# Single mutations in a nanobody designed against a Tctex-type dynein light chain

Target, a Tctex-type dynein light chain from Opisthokonta: MDDSREESQFIVDDVSKTIKEAIETTIGGNAYQHDKVNNWTGQVVENCLTVLTKEQKPYKYIVTAMIMQKNGAGLHTASSCYWNNDTDGSCTVRWENKTMYCIVSVFGLAV

Starting nanobody (VHH): QVQLQESGGGLVQPGGSLRLSCAASGTDISLDLMGWYRQAPGKERELVASITSNGVTNYAESVEGRFTISRDNVKNTLYLQMNSLKPEDTAMYYCRDVTHHSWGQGTQVTVSS

Computed backbone of the complex, before any changes:
């Protein structure tokens, strides 16, 4: 029990890098396109999960993604978790290009 | 331990075609999120194309319709078929295994008349 918990720490810097690369790989090189953004949002989530689960750490993951056109509107979000602060963790990545933002939150719950 | 080796670059006329290859070892790339990136002198490295483990592809707008990413699971090799090449496609092209955070060393593509 203790050995698997220590090996499976949720390391925010590693998760953040993984998510940023997954976003770039999924939607990089594209301006905002209203007719594609629904599919892109789903694909970002799936790609993040694929990369996270490959490490085979004993976590359940919740991944949310938001794609927002840069048009001057504001966006404020919040989250709160009632969980195990010693083993569980979260990471939010804000990716952007010239025309849009992509905001991804990952929550990892140790199992 | 993942190793990626690109090949297939070269000098080509505008309108020409090239096929880039990326031979992989140390992983089964059919299970990975893979991509091609490029970097022109003085510019940032940018995504060209990507492919997921289940075959879903993404292309940068600048290459969509002209380039095709694919892979051969038997040879463990990623490909980029580049058609209708333009001078602005001139760059060093890199293979990326996003899942394992690995880069190849790159292969040069030069499109000039």
């Amino acid at each position: 029990m203790d050995d698997s918990r220590e090996e499976s720490q949720f390391i925010v810097d590693d998760v953040s890098k993984t998510i940023k690369e997954a976003i770039e790989t999924t939607i990089g090189g594209n301006a905002y396109q209203h007719d594609k953004v629904n599919n892109w949002t789903g694909q970002v989530v799936e790609n993040c999960l694929t990369v996270l689960t490959k490490e085979q750490k004993p976590y359940k993951y919740i991944v949310t993604a938001m794609i927002m056109q840069k048009n001057g509107a504001g966006l404020h979000t919040a989250s709160s978790c009632y969980w195990n602060n010693d083993t569980d963790g979260s990471c939010t990545v804000r990716w952007e290009n010239k025309t849009m933002y992509c905001i991804v939150s990952v929550f990892g719950l140790a199992v | 331990q993942v190793q990626l080796q690109e090949s297939g670059g070269g000098l080509v006329q505008p309108g020409g075609s090239l096929r880039l290859s990326c031979a992989a070892s140390g992983t089964d790339i059919s299970l990975d999120l893979m991509g091609w990136y490029r970097q022109a002198p003085g510019k940032e490295r940018e995504l060209v194309a990507s492919i997921t483990s289940n075959g879903v592809t993404n292309y940068a707008e600048s290459v969509e319709g002209r380039f095709t990413i694919s892979r051969d699971n038997v040879k463990n090799t990623l490909y980029l078929q580049m058609n209708s090449l333009k001078p602005e496609d001139t760059a060093m092209y890199y293979c990326r295994d996003v899942t394992h955070h690995s880069w190849g060393q790159g292969t040069q593509v030069t499109v000039s008349s």

The site is largely helical, spanning target residues T18 to T26 and K36 to K54, with a loop from G28 to Q33 between them. The nanobody meets it with its CDRs and part of its framework. Numbering is sequential along each chain and follows no antibody scheme.

All structures and binding changes here are computed predictions, and none is measured. Each variant is built on and compared with the parent sequence, the best design up to that point.

## 1. L33→Y

Binder L33, in CDR1, packs against target T25 and N47. The tyrosine variant is predicted to bind far less tightly than the parent sequence and is discarded. It has no reliable bound pose. A rigid aromatic ring may be too bulky for the space leucine occupies between the helices.

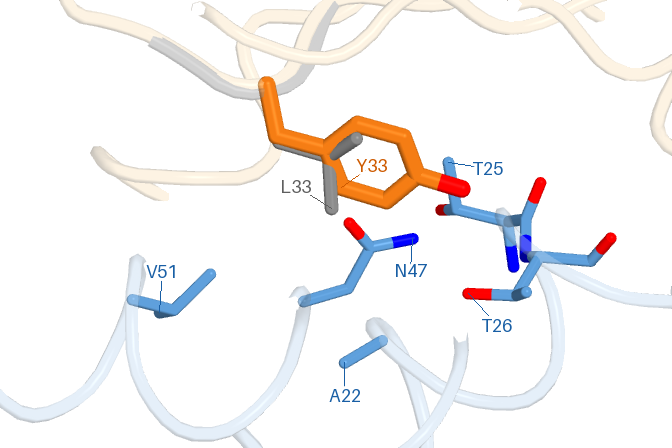
L33→Y overlaid on the parent pose near target A22, T25, T26, N47 and V51, with the old side chain gray, the new one orange and target residues blue. Only one of the repeated predictions is pictured each time, with dashes for its possible hydrogen bonds; some don't hold up in repeat predictions, and the text doesn't count them.

## 2. S50→T

Binder S50, in CDR2, rests against target T25 and hydrogen-bonds to its backbone. According to the prediction, threonine makes the binder much worse at holding the target, so serine stays. No dependable pose emerges. Threonine retains the hydroxyl, which suggests that its extra methyl group crowds a close fit.

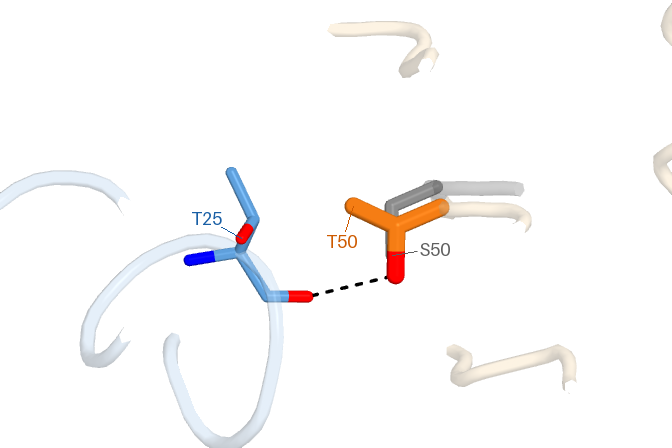
S50→T beside target T25.

## 3. T99→G

Binder T99, in CDR3, lies against target K54. All told, the glycine variant is expected to bind far more strongly, and it becomes the parent sequence.

The G99 backbone hydrogen-bonds to target E21. Binder D97 gains a salt bridge with target K54, binder R96 packs against target E21, and binder L33 reaches target A22, while binder H101 leaves target T18. Glycine permits backbone angles that a β-branched residue disfavors, and probably lets CDR3 settle so that its neighbors engage better.

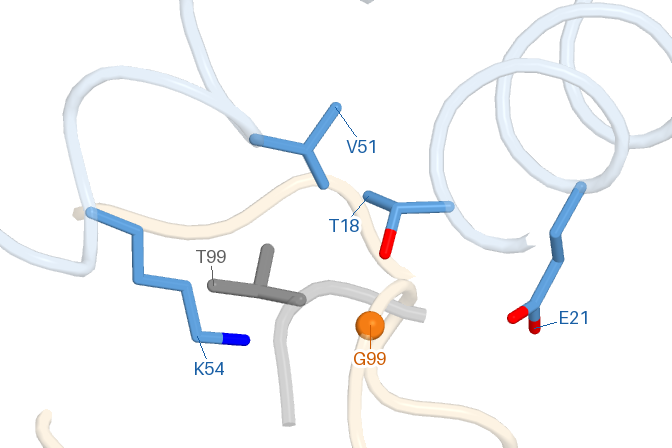
T99→G with target T18, E21, V51 and K54.

## 4. H100→D

Binder H100, also in CDR3, makes no consistent contact with the target. The aspartate variant is predicted to bind better and is carried forward. D100 only grazes target K54 in this model, but opposite charges attract without close packing, so a carboxylate near the lysine plausibly explains the gain.

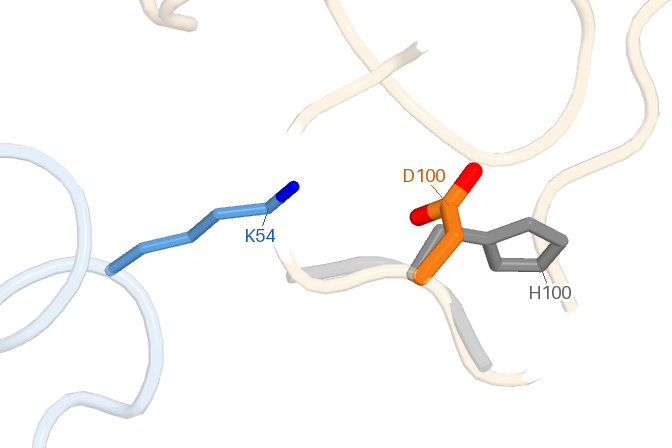
H100→D near target K54.

## 5. G99→E

Binder G99 hydrogen-bonds to target E21 through its backbone. As a result of the mutation to glutamate, much predicted affinity is lost, and glycine is retained.

E99 lies against target T50 and V51 instead. The salt bridge from binder D97 to target K54 disappears, as does the packing of binder R96 on target E21 and binder Y37 on target E24. Since threonine also fares worse than glycine, the loop seems to fit best without a side chain here.

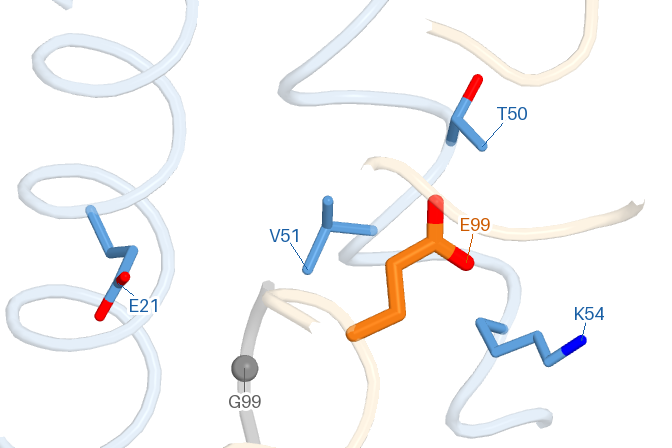
G99→E with target E21, T50, V51 and K54.

## 6. L33→H

In the current parent sequence, binder L33 sits among target A22, T25, N47 and V51. Following mutation to histidine, the modelled complex is far less stable, and the variant is dropped. Its pose is uncertain. Like tyrosine, histidine puts a flat ring with polar atoms where an aliphatic side chain appears to fit.

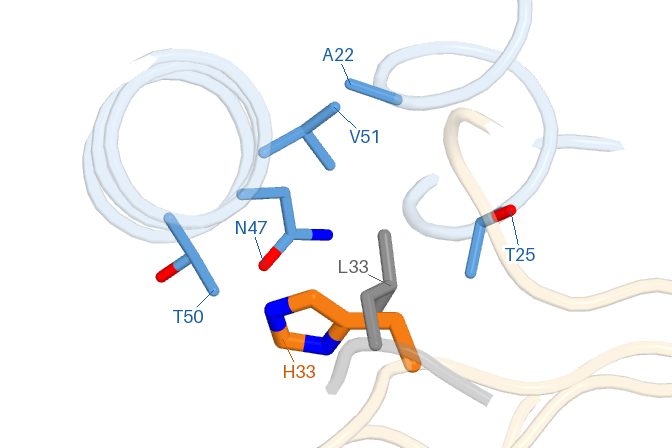
L33→H among target A22, T25, N47, T50 and V51.

## 7. N58→Q

Binder N58, in CDR2, now only brushes target T26 and W40. The glutamine variant is predicted to bind much less tightly than the parent sequence, which stands. No trustworthy pose is found. The light contacts do not explain so large a loss, although the amide's reach may matter: in the starting design, N58 hydrogen-bonds to the backbone of target T26.

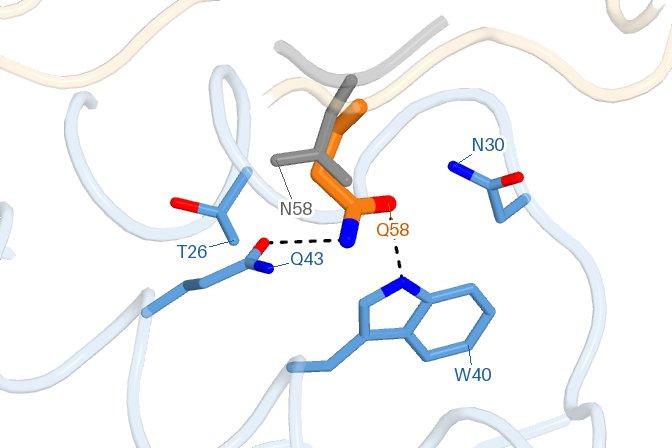
N58→Q with target T26, N30, W40 and Q43.

## 8. N58→Y

The same binder asparagine, lightly touching target T26 and W40, is replaced by tyrosine. According to the prediction, the binder becomes far worse at holding the target, and N58 is kept. This variant also lacks a convincing pose. Both replacements are longer than asparagine, so room beside the target loop may be limited.

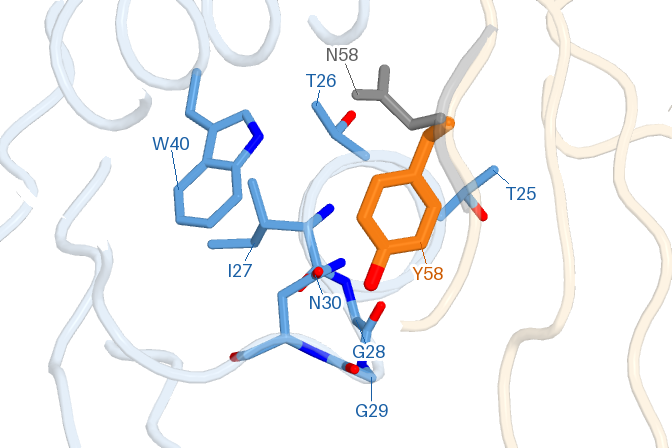
N58→Y overlaid on the parent pose near target T25 to N30 and W40.

## 9. L33→Y

Tyrosine again replaces binder L33, now in a parent sequence carrying G99 and D100, where the leucine contacts target A22, T25, N47 and V51. Overall, the variant is expected to bind far more weakly and is set aside. The pose is again unreliable, so the altered CDR3 does not appear to make room for the ring.

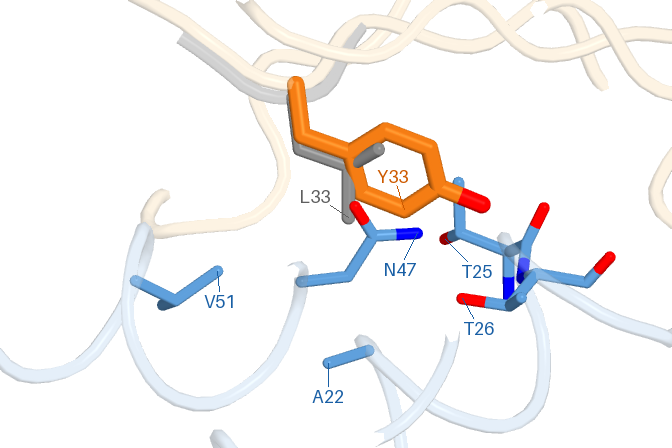
L33→Y overlaid on the parent pose near target A22, T25, T26, N47 and V51.

## 10. T52→S

Binder T52, in CDR2, makes marginal contact with target N47. The serine variant is predicted to bind better and becomes the parent sequence.

S52 touches target N47 just as lightly, but binder V56 regains the packing against target Q43 seen in the starting design. Removing a methyl group may let CDR2 lie closer to the helix, making the benefit indirect.

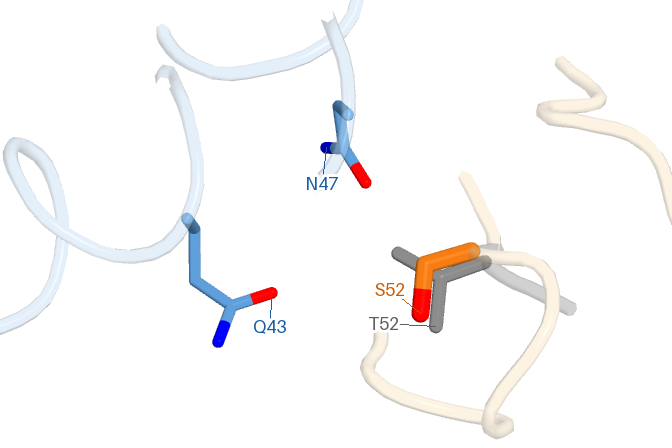
T52→S near target Q43 and N47.

## 11. V98→Q

Binder V98, in CDR3, packs against target E21, A22, T25 and V51, and its backbone hydrogen-bonds to target K54. With glutamine, computed affinity falls sharply, so valine stays.

Q98 still touches target E21, A22 and V51 and hydrogen-bonds to the backbone of target T18, while binder H101 bonds to target E55. However, position 98 loses target T25 and K54, the salt bridge from binder D97 breaks, and binder Y37 and R96 lose their packing on target E24 and E21, respectively. The new polar contacts apparently cannot replace a compact hydrophobic anchor that positions the loop.

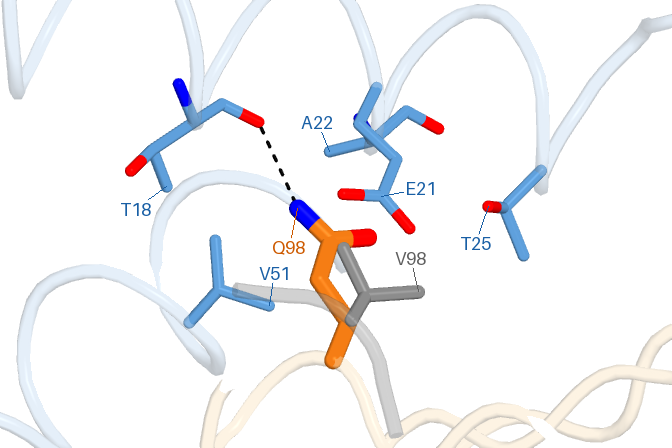
V98→Q among target T18, E21, A22, T25 and V51.

## 12. D32→P

Binder D32, in CDR1, lies against target K54, its salt-bridge partner in the starting design. Following mutation to proline, the modelled complex is less stable, and the variant is not kept.

P32 packs against target T50, V51 and K54. The backbone of binder S30 bonds to target K54, and binder N58 packs on target T26 and bonds to its backbone. Yet target K54 loses its salt bridge with binder D100 and its hydrogen bond with binder V98. Weaker charge pairing around the lysine probably outweighs the added contacts.

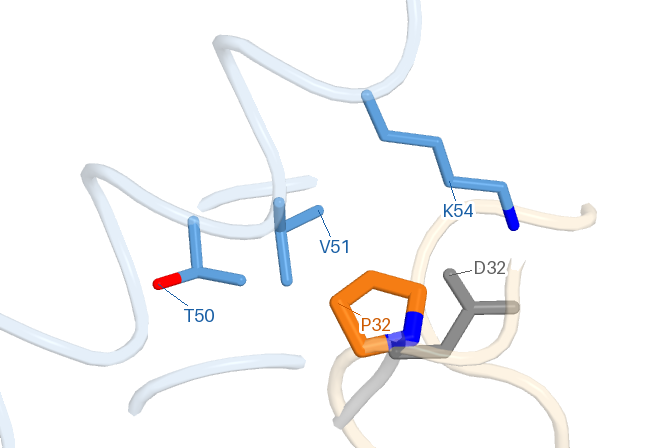
D32→P with target T50, V51 and K54.

## 13. L31→F

Binder L31, in CDR1, scarcely reaches target T50. The phenylalanine variant is predicted to bind about as tightly as the parent sequence, which is retained. F31 is equally peripheral, so its added bulk probably buries little. The backbone hydrogen bond from binder V98 to target K54 is lost without evident cost.

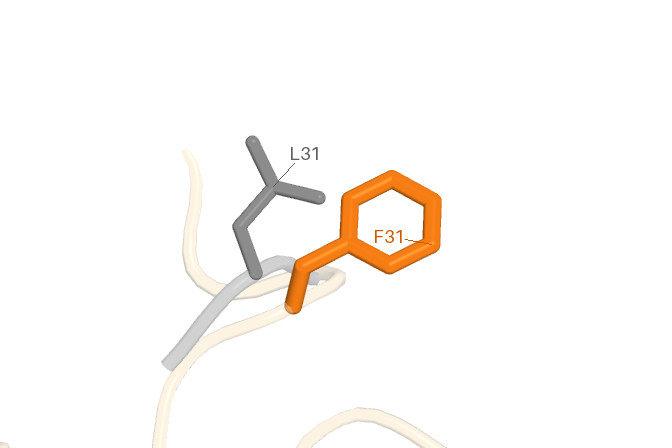
L31→F, with no target residue near enough to be drawn.

## 14. L33→N

Binder L33, packed against target A22, T25, N47 and V51, is replaced by a polar residue of similar shape. According to the prediction, asparagine makes the binder much worse at holding the target, and leucine remains.

N33 touches only target N47 and T50. Binder Y37 loses target E24 and T25, and binder V98 loses target V51. Contacts shift elsewhere, with binder L47 meeting target E24 and binder N58 meeting target T26 and N30. Bulk alone cannot explain all the losses at position 33, which appears to need nonpolar character as well as the right size.

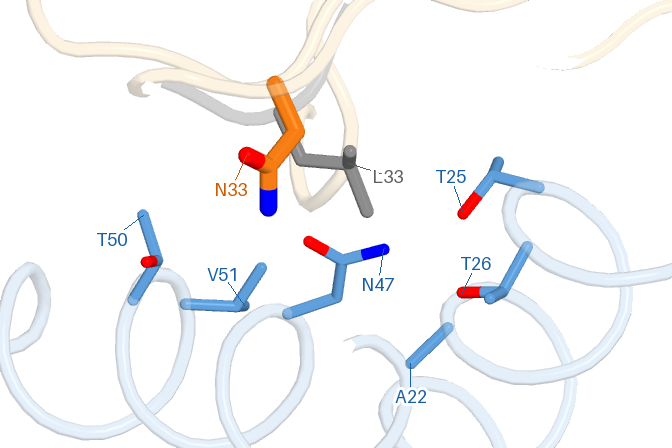
N33 and the L33 it replaces, among target A22, T25, T26, N47, T50 and V51.

## 15. Y59→F

Binder Y59, in CDR2, hydrogen-bonds through its backbone to target N30. All told, the phenylalanine variant is expected to bind essentially no differently, and the parent sequence stands. F59 makes the same bond, consistent with a contact that does not need the tyrosine hydroxyl.

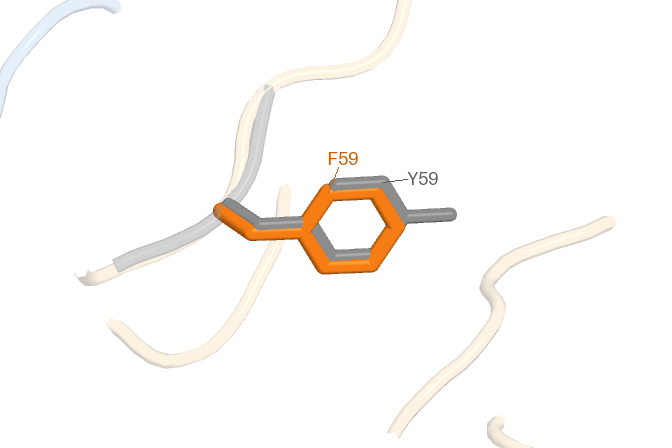
Y59→F, with no target residue close enough to be shown.

## 16. S50→R

Binder S50, which packs on target T25 and bonds to its backbone, is replaced by arginine. This variant is predicted to bind far worse and is discarded. No credible pose results. Although acidic target E21 and E24 are nearby, the losses with both threonine and arginine suggest that this position has room only for a very small side chain.

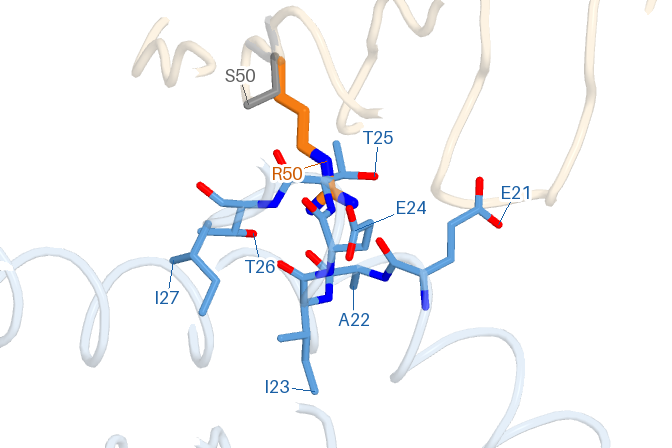
S50→R overlaid on the parent pose along target E21 to I27.

## 17. L31→G

Binder L31, in faint contact with target T50, loses its side chain entirely. Predicted affinity is neither appreciably gained nor lost, and the parent sequence is unchanged. G31 likewise just skims target T50. With both phenylalanine and glycine tolerated, this side chain seems to contribute little to the interface.

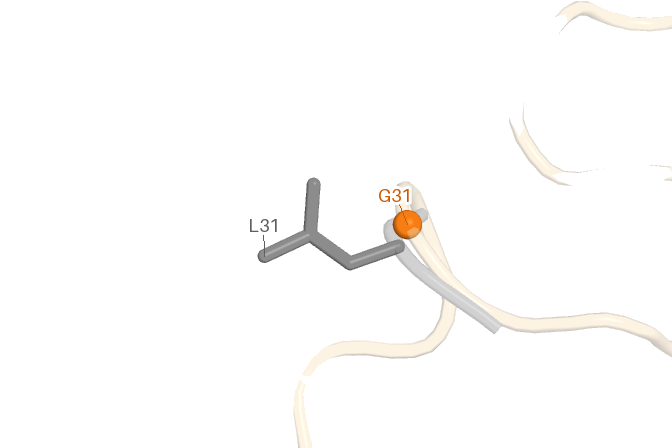
L31→G, with no target residue within drawing range.

## The resulting design

The best design carries T52→S, T99→G and H100→D. Its modelled interface is well defined, and it is predicted to bind far better than the starting nanobody.

Final sequence: QVQLQESGGGLVQPGGSLRLSCAASGTDISLDLMGWYRQAPGKERELVASISSNGVTNYAESVEGRFTISRDNVKNTLYLQMNSLKPEDTAMYYCRDVGDHSWGQGTQVTVSS

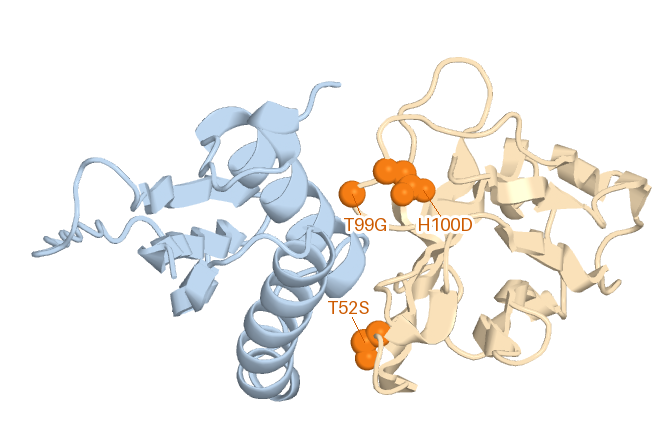
The whole final complex, with the target pale blue, the binder pale orange and side chains that differ from the start as orange spheres.

## What the predictions favor against this target

The predictions favor compact aliphatic side chains, binder L33 and V98, on the patch around target A22, T25 and V51. Target T25 is further held by binder Y37, L47 and S50, with serine preferred to larger residues at position 50. Elsewhere in CDR2, the short S52 and N58 are favored.

Complementary charges flank this core. Binder R96 pairs with target E21, while binder D97 and D100 form salt bridges with target K54 and binder D32 lies alongside. Glycine at binder position 99 appears to let CDR3 reach both target residues. At the other end, binder residues 59 to 61 follow the target loop, largely through backbone hydrogen bonds, and binder E64 pairs with target K36, although of these only position 59 is varied here.

On the binder, the models argue against rings or polar groups at position 33, a long polar residue at 98, added bulk at 50, 58 or 99, and proline in place of D32. Position 31 and the hydroxyl of Y59 offer latitude with little predicted effect on binding.